Researcher: A methionine sits among three tyrosines on the strands of this site, next to a loop carrying two histidines. The target is an agglutinin C-terminal domain-containing protein, possibly just one domain of it, and the binder is a 73-residue minibinder.

Target: MNHLNFFINNFIKKDKKQRYHFLINGKWPKFANNIKHLDKHLNHHCVRIDNNAFEKFTQIIKHYTIKSGYYYDAYTNGMEISTHCLNNIHNDSLLICPDNNIAFYFHHDNWIWFCQIKP

Starting design: MTPKEQILELVNEVRKANGEPSIPGYKKVMVLFDTDTGKYHLQVTLPSGEVKIFENISKEIADRILELLKELQ

Structure prediction before any mutation:
């Protein structure tokens, strides 16, 4: 299952969805090169965490009991990884947790965007 | 020995096992546990910004790096 479709459909601005669907249907380097620009295209479901971002991220992981997610960066195309190993996330990467309706965007300015569709 | 120096030793063990020369330092390391395969992978960011990926490293090395990274947090 390509979980990038879930991410684009729920968290990307309406006027940018077609472009991102095009990018994920191409070769992986095209989408991967665009992860660094995602902050400009996230919709209202996404909130930027600036202060103590990694600590707050781990609190969210614990609160929702998130055990795994699908990880995307310039070198990794959707590997399902365990959350117990998350300690030094690569910048400009995504962790998509579709079972929880949650995604995280790890920005190169050390912001973490928390994206959530509330039930 | 500091946790960062211990991590560098472990990184250089992984590099040696993969035919790579030792390095004097690193910018960042990341351990991944792939739930589909049950394998650990190591990503090392060099001071240059280049990222080197070592797939299927031993669980012992992965666990030790993870423990040391927690000490650095």
């Amino acid at each position: 299952m390509n979980h990038l479709n879930f991410f684009i459909n729920n968290f990307i601005k309406k006027d940018k969805k077609q472009r991102y669907h095009f990018l994920i249907n191409g070769k992986w380097p095209k989408f991967a090169n665009n992860i660094k620009h995602l902050d400009k295209h996230l919709n209202h479901h996404c909130v930027r965490i600036d202060n103590n971002a990694f600590e707050k991220f781990t609190q969210i992981i614990k609160h929702y009991t998130i055990k795994s997610g699908y990880y995307y960066d310039a070198y990794t195309n959707g590997m399902e990884i365990s959350t117990h190993c998350l300690n030094n996330i690569h910048n400009d990467s995504l962790l998509i947790c579709p079972d929880n309706n949650i995604a995280f965007y790890f920005h190169h300015d050390n912001w973490i965007w928390f994206c959530q569709i509330k039930p | 020995m500091t946790p960062k120096e211990q991590i560098l030793e472990l990184v250089n063990e992984v590099r040696k096992a993969n035919g790579e020369p030792s390095i004097p330092g690193y910018k960042k390391v990341m351990v991944l546990f792939d739930t589909d395969t049950g394998k650990y992978h190591l990503q090392v960011t060099l001071p240059s910004g280049e990222v080197k990926i070592f797939e299927n490293i031993s669980k012992e090395i992965a666990d030790r790096i993870l423990e040391l990274l927690k000490e650095l947090q």

How do they meet?

Modeller: Every structure and binding outcome here comes from computation rather than measurement. The binder's first strand runs along target E80 to S82 and reaches N88. Its other strands face target Y75, T76 and M79, while its second helix meets C85 and N87.

Researcher: The first step makes two binder mutations, L32S and V51F. How would you characterise their impact on the bound state?

Modeller: It is predicted to be destabilised, so both are dropped. Binder L32 rests against target I81, and binder V51 against target Y75, but the variant cannot be placed reliably. Serine may give up hydrophobic packing, or phenylalanine may crowd the tyrosine.

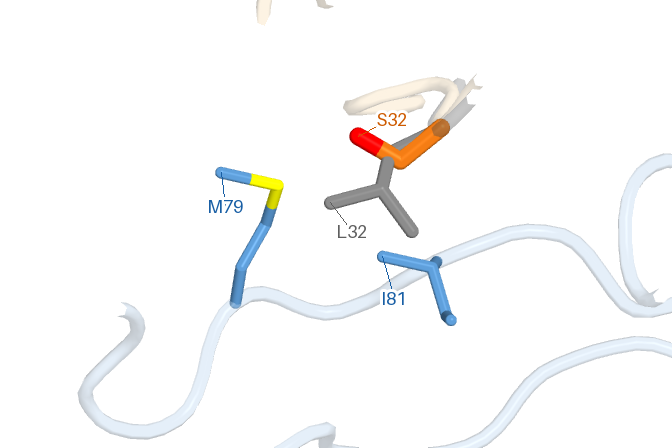
L32S near target M79 and I81, with the variant laid onto the earlier pose, the old side chain gray, the new one orange and target residues blue. Here and below, any dashes link polar atoms that lie close in one sampled model; only those that persist from model to model count as bonds in the text.

Researcher: Does L32Y with L69I improve binding, or is it a liability?

Modeller: It's a predicted liability, and the starting design stays. The original leucines touch target I81 and N87, respectively. No dependable arrangement emerges for their replacements, so it is only a guess that tyrosine is too bulky.

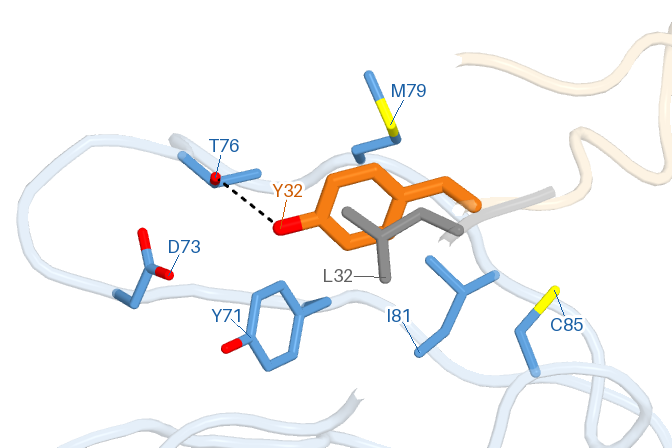
L32Y among target Y71, T76, M79 and I81.

Researcher: What happens to binding if we go with I53L?

Modeller: It is predicted to improve, and this becomes the working design. Binder I53 lies against target Y75, whereas leucine has no lasting partner. Elsewhere, binder Q43 gains a hydrogen bond to target D73, and binder T35 and L69 settle against target E80 and N88. The benefit may therefore be indirect.

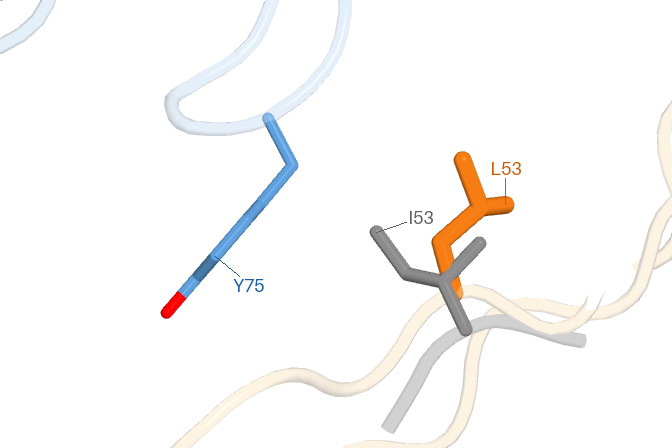
I53L beside target Y75.

Researcher: How does L66E affect the bound state?

Modeller: It is greatly stabilised in the prediction, so E66 is carried forward. Leucine's packing on target C85 gives way to a hydrogen bond with target S82, whose hydroxyl suits a carboxylate. The binder also shifts: its F33 pairs backbone to backbone with target E80, its L32 meets target T76, and its M30 leaves target I89 and H90 for N88. The new strand pairing may matter as much as the glutamate's own bond.

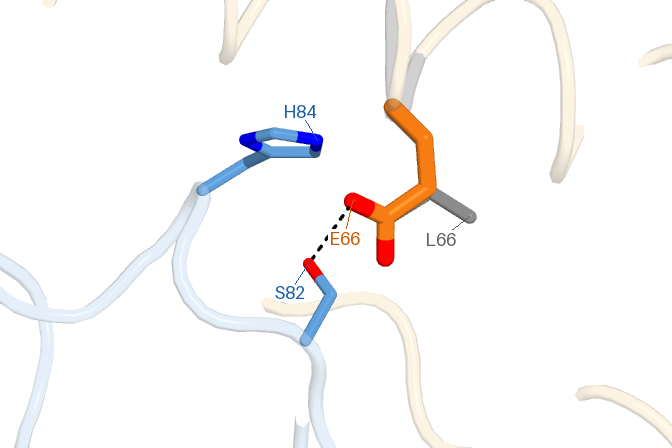
L66E with target S82 and H84, the old binder laid onto the new pose.

Researcher: Is K28M a help or a liability?

Modeller: A large predicted liability, so K28 stays. Lysine leans on target N88 and hydrogen-bonds to the backbone of target I89. Methionine touches both, but its side chain cannot donate that bond. Binder Q43 and T45 also lose target H90, suggesting that the lysine helps seat the sheet against this loop.

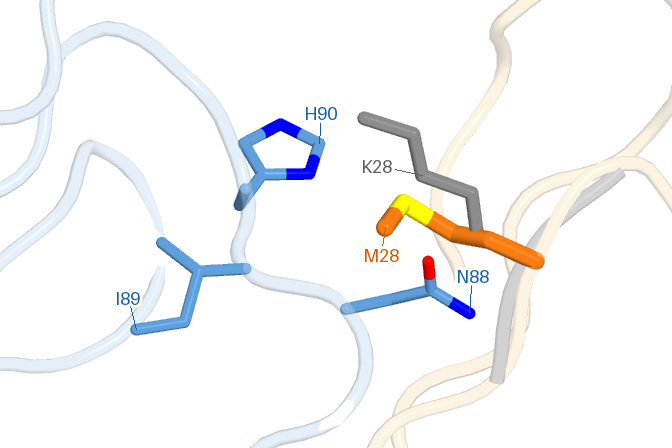
K28M with target N88, I89 and H90, the old binder laid onto the new pose.

Researcher: What happens with K28T?

Modeller: Predicted binding gets weaker, and lysine is kept. Threonine still meets target N88 but lacks the bond to the I89 backbone. It has a donor, so reach is probably what it is missing.

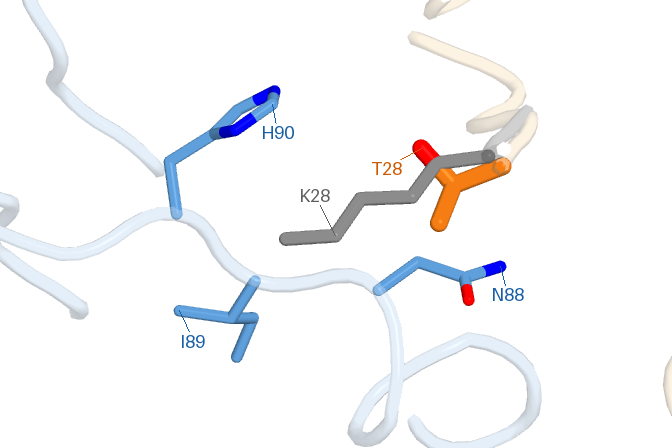
K28T beside target N88, I89 and H90.

Researcher: How would you characterise the impact of V31T with L32F?

Modeller: The modelled bound state is strongly destabilised, and neither is kept. Binder V31 only grazes target E80 and I81, while binder L32 now sits against target T76 and M79. The variant's placement is uncertain. An aromatic ring may not fit the leucine's space, though the threonine could share the blame.

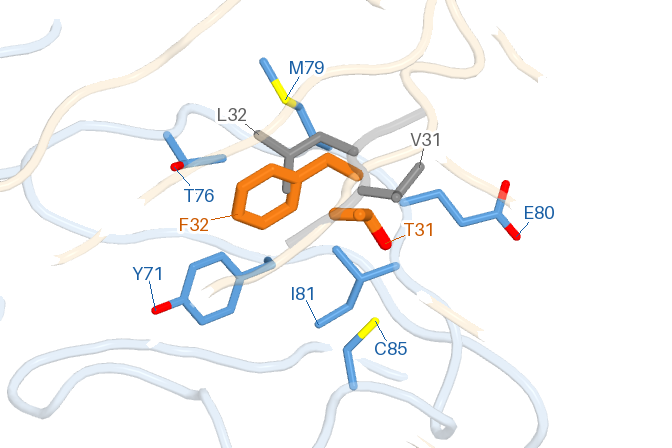
V31T and L32F near target T76, M79, E80 and I81.

Researcher: Does L32V alone improve binding, or is it a liability?

Modeller: It's a severe liability in the prediction, so L32 remains. With valine there is no trustworthy docked structure. It is hydrophobic too, but shorter and branched nearer the backbone, which suggests that packing on target T76 and M79 depends on leucine's shape.

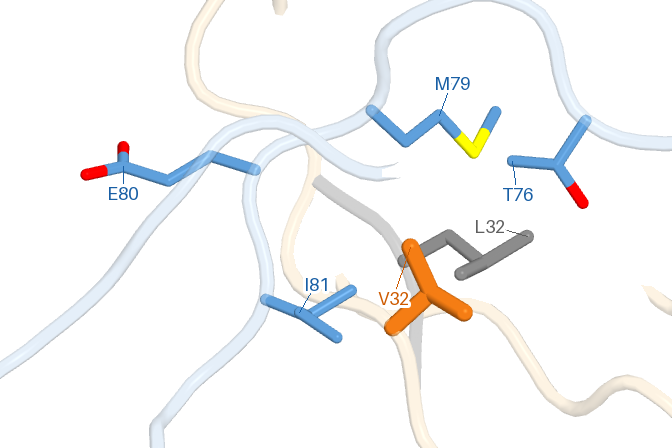
L32V near target T76, M79, E80 and I81.

Researcher: What happens to binding with D36V and K70H?

Modeller: It is expected to get much weaker, and both are discarded. Binder D36 hydrogen-bonds to the backbone of target M1, while valine only brushes target E80. Binder K70 lies on target H84, while histidine hardly reaches target N87. The binder slides, and its F33 pairs with target S82 again instead of E80, which may undo the earlier gain.

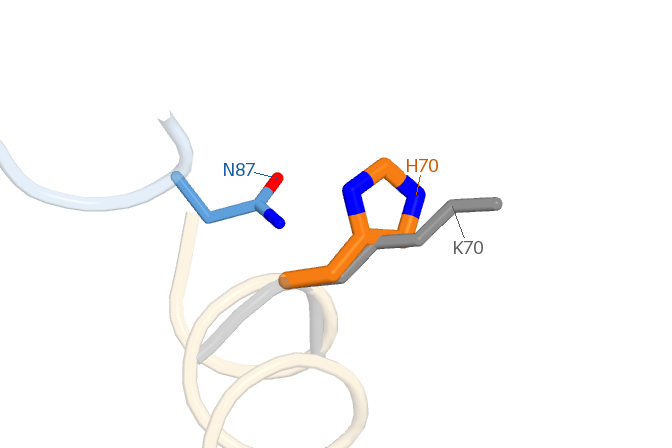
K70H near target N87, the old binder laid onto the new pose.

Researcher: What do D34N and Q43M do to the bound state?

Modeller: They are predicted to destabilise it greatly, so the working design stands. Binder D34 rests on target M79, and binder Q43 hydrogen-bonds to target T76 and H90. Methionine is a poor substitute for those polar bonds, but the variant has no reliable pose, and either mutation could be responsible.

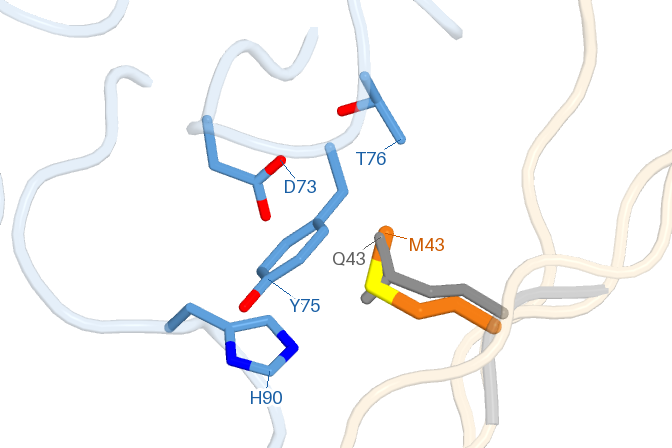
Q43M among target D73, Y75, T76 and H90.

Researcher: Does Q43K help binding or hurt it?

Modeller: Neither; it's neutral in the prediction, and Q43 stays. Lysine keeps the hydrogen bond to target T76, forms a salt bridge with D73 and lies against Y75 and H90. Losing the hydrogen bond to H90, along with the cost of taking a charge out of water, may offset those gains.

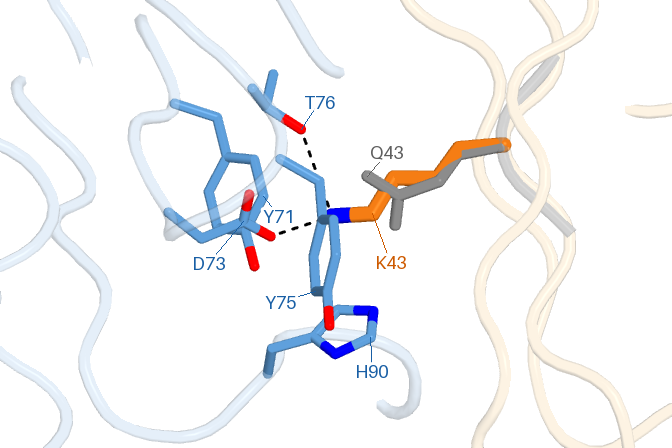
Q43K among target Y71, D73, Y75, T76 and H90.

Researcher: What if we go with D36L?

Modeller: Computed binding gets much weaker, so D36 is retained. The bond to the target M1 backbone disappears, and leucine merely skims target E80. The binder moves, losing the pairing of its F33 with target E80 and its hold on target T76 through L32 and Q43. As with valine, a hydrophobic side chain in this binder loop seems to unsettle the strand alignment.

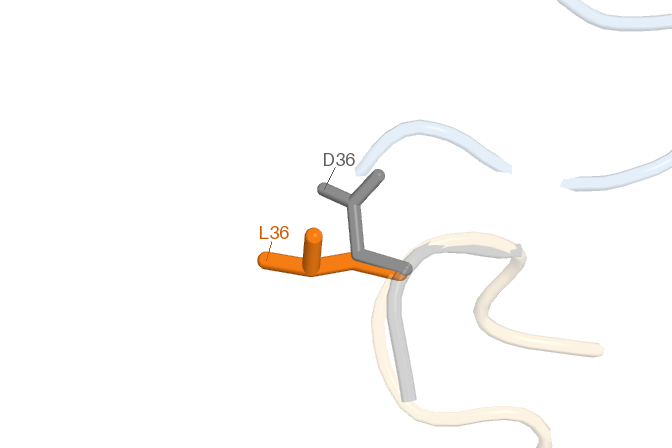
D36L, the old binder laid onto the new pose, with no target residue close enough to draw.

Researcher: How does the bound state respond to V51K with Q73M?

Modeller: It is heavily destabilised in the model, and neither is adopted. Lysine keeps valine's contact with target Y75 and adds H90. Methionine stays against target H84 but loses glutamine's hydrogen bonds to the T83 and H84 backbone. That loss is a plausible cause, although placing a charge at binder position 51 may also cost something.

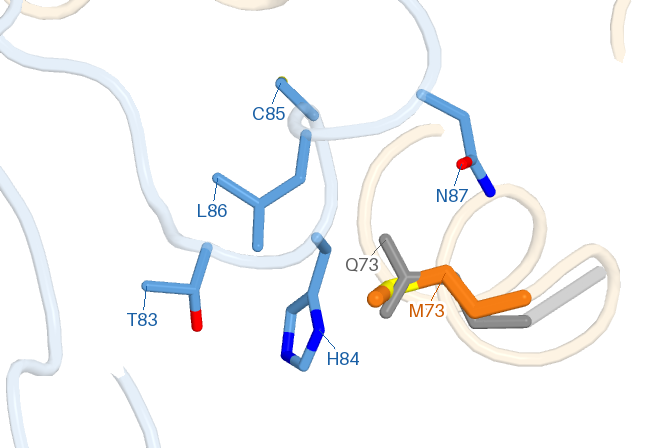
Q73M along target T83, H84, C85, L86 and N87.

Researcher: Does Q43R with K70G improve binding, or is it a liability?

Modeller: It improves predicted binding, and both join the working design. Arginine keeps the hydrogen bonds to target T76 and H90, adds a salt bridge with D73 and rests on Y75. Glycine gives up most of lysine's contact with target H84, and binder K28 now reaches target H90. The arginine looks well suited, but this step cannot divide the credit.

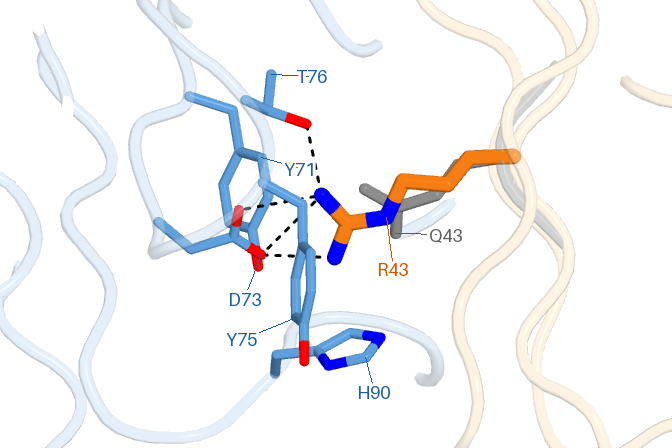
Q43R among target Y71, D73, Y75, T76 and H90.

Researcher: What happens to binding with K27S and L53I?

Modeller: It is predicted to improve, and both are carried forward. Binder position 27 only grazes target N88 with either side chain. The restored isoleucine lightly touches target Y75 and T76, where leucine has no steady partner, and binder R43 gains packing on target H90. These small differences don't really explain the result.

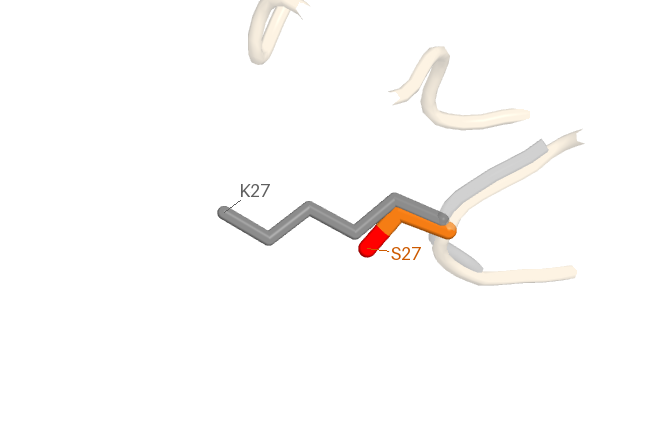
K27S, with no target residue near enough to draw.

Researcher: How would you characterise the impact of E66Y with L69N?

Modeller: The computed bound state is destabilised, so both are dropped. Tyrosine lies against target S82 without glutamate's hydrogen bond. Asparagine touches target C85 in place of leucine's packing on H84. Either exchange could loosen the binder's second helix from the target.

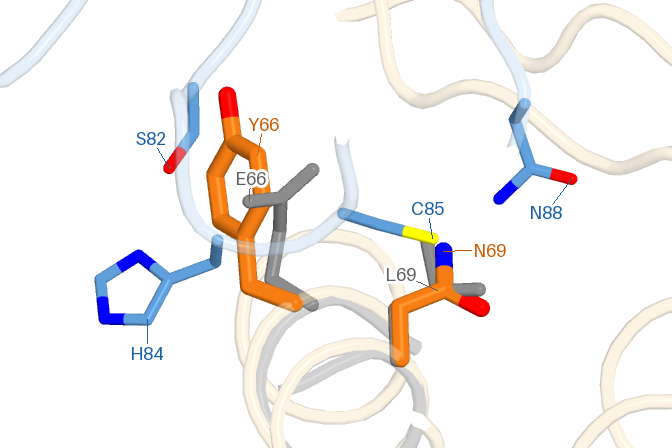
E66Y and L69N near target S82, H84, C85 and N88.

Researcher: Is reverting with R43Q a gain or a liability?

Modeller: Neither; it's predicted to be neutral, and R43 stays. Glutamine loses the salt bridge and the packing on target Y75 and H90, yet hydrogen-bonds to D73, T76 and H90. A polar network thus seems sufficient without the charge, which cautions against crediting arginine alone for the earlier gain.

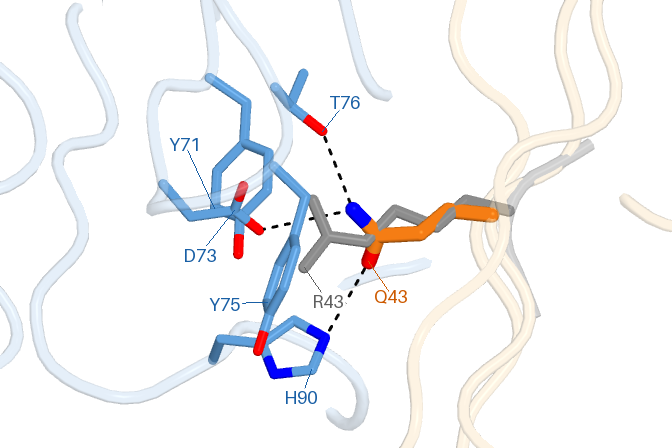
R43Q among target Y71, D73, Y75, T76 and H90.

Researcher: What happens if we combine E9A with R43Q?

Modeller: Nothing really; predicted binding is roughly unchanged, and the working design stands. Binder position 9, on the first helix, has no persistent target contact as glutamate or alanine. Glutamine again replaces arginine's interactions with hydrogen bonds to target D73, T76 and H90.

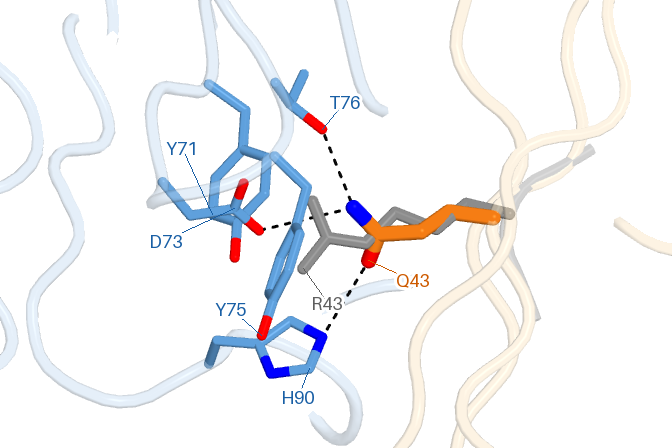
R43Q with target D73, Y75, T76 and H90 around it.

Researcher: Does Q73Y improve binding, or is it a liability?

Modeller: It's a predicted liability, so Q73 is kept. At the binder's end, this glutamine hydrogen-bonds to the backbone of target T83, L86 and N87 and nestles against H84 and L86. Tyrosine makes only glancing contact with that loop and target T58. Its rigid ring probably cannot stand in for a flexible amide that both donates and accepts hydrogen bonds.

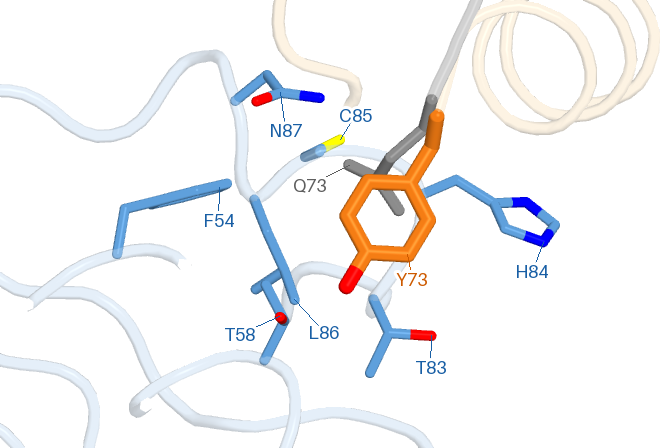
Q73Y near target T58, T83, H84, L86 and N87.

Researcher: Which design comes out best overall?

Modeller: The one carrying K27S, Q43R, L66E and K70G, with position 53 back at isoleucine. It is predicted to bind far better than the start, with a confidently modelled interface.

Final design: MTPKEQILELVNEVRKANGEPSIPGYSKVMVLFDTDTGKYHLRVTLPSGEVKIFENISKEIADRIEELLGELQ

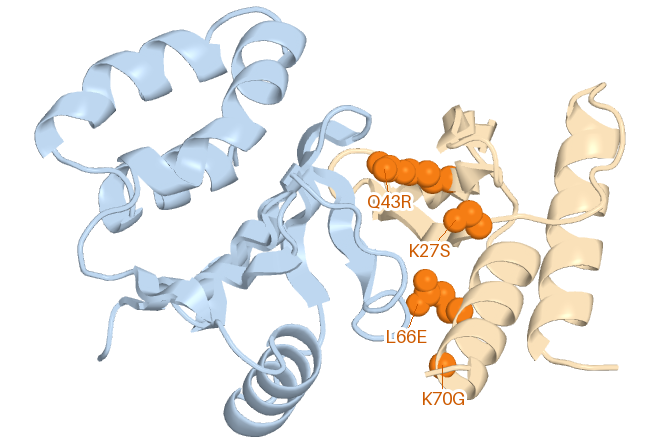
The whole final complex, with the target pale blue, the binder pale orange and side chains that differ from the start as orange spheres.

Researcher: So what does this target want from a binder?

Modeller: The predictions favor a strand that pairs with the backbone of target E80 through binder F33. Hydrophobic side chains sit alongside, with binder M30 on target Y71 and I81, and binder L32 on target T76 and M79. Further out, binder V51 covers target Y75 and binder L69 covers target H84.

Around that packing, they favor polar side chains with enough reach: glutamate at binder 66 for target S82, lysine at binder 28 for the target loop from N88 to H90, and glutamine at binder 73 for the target backbone between T83 and N87. At binder 43, arginine, glutamine or lysine can each serve the patch formed by target D73, T76 and H90.

They disfavor reshaping binder L32, putting a hydrophobic residue in place of binder D36, and trading these hydrogen bonds for packing alone. Several of those warnings come from paired mutations, so the firmest concern binder positions 28, 32, 36 and 73, where single changes weaken predicted binding.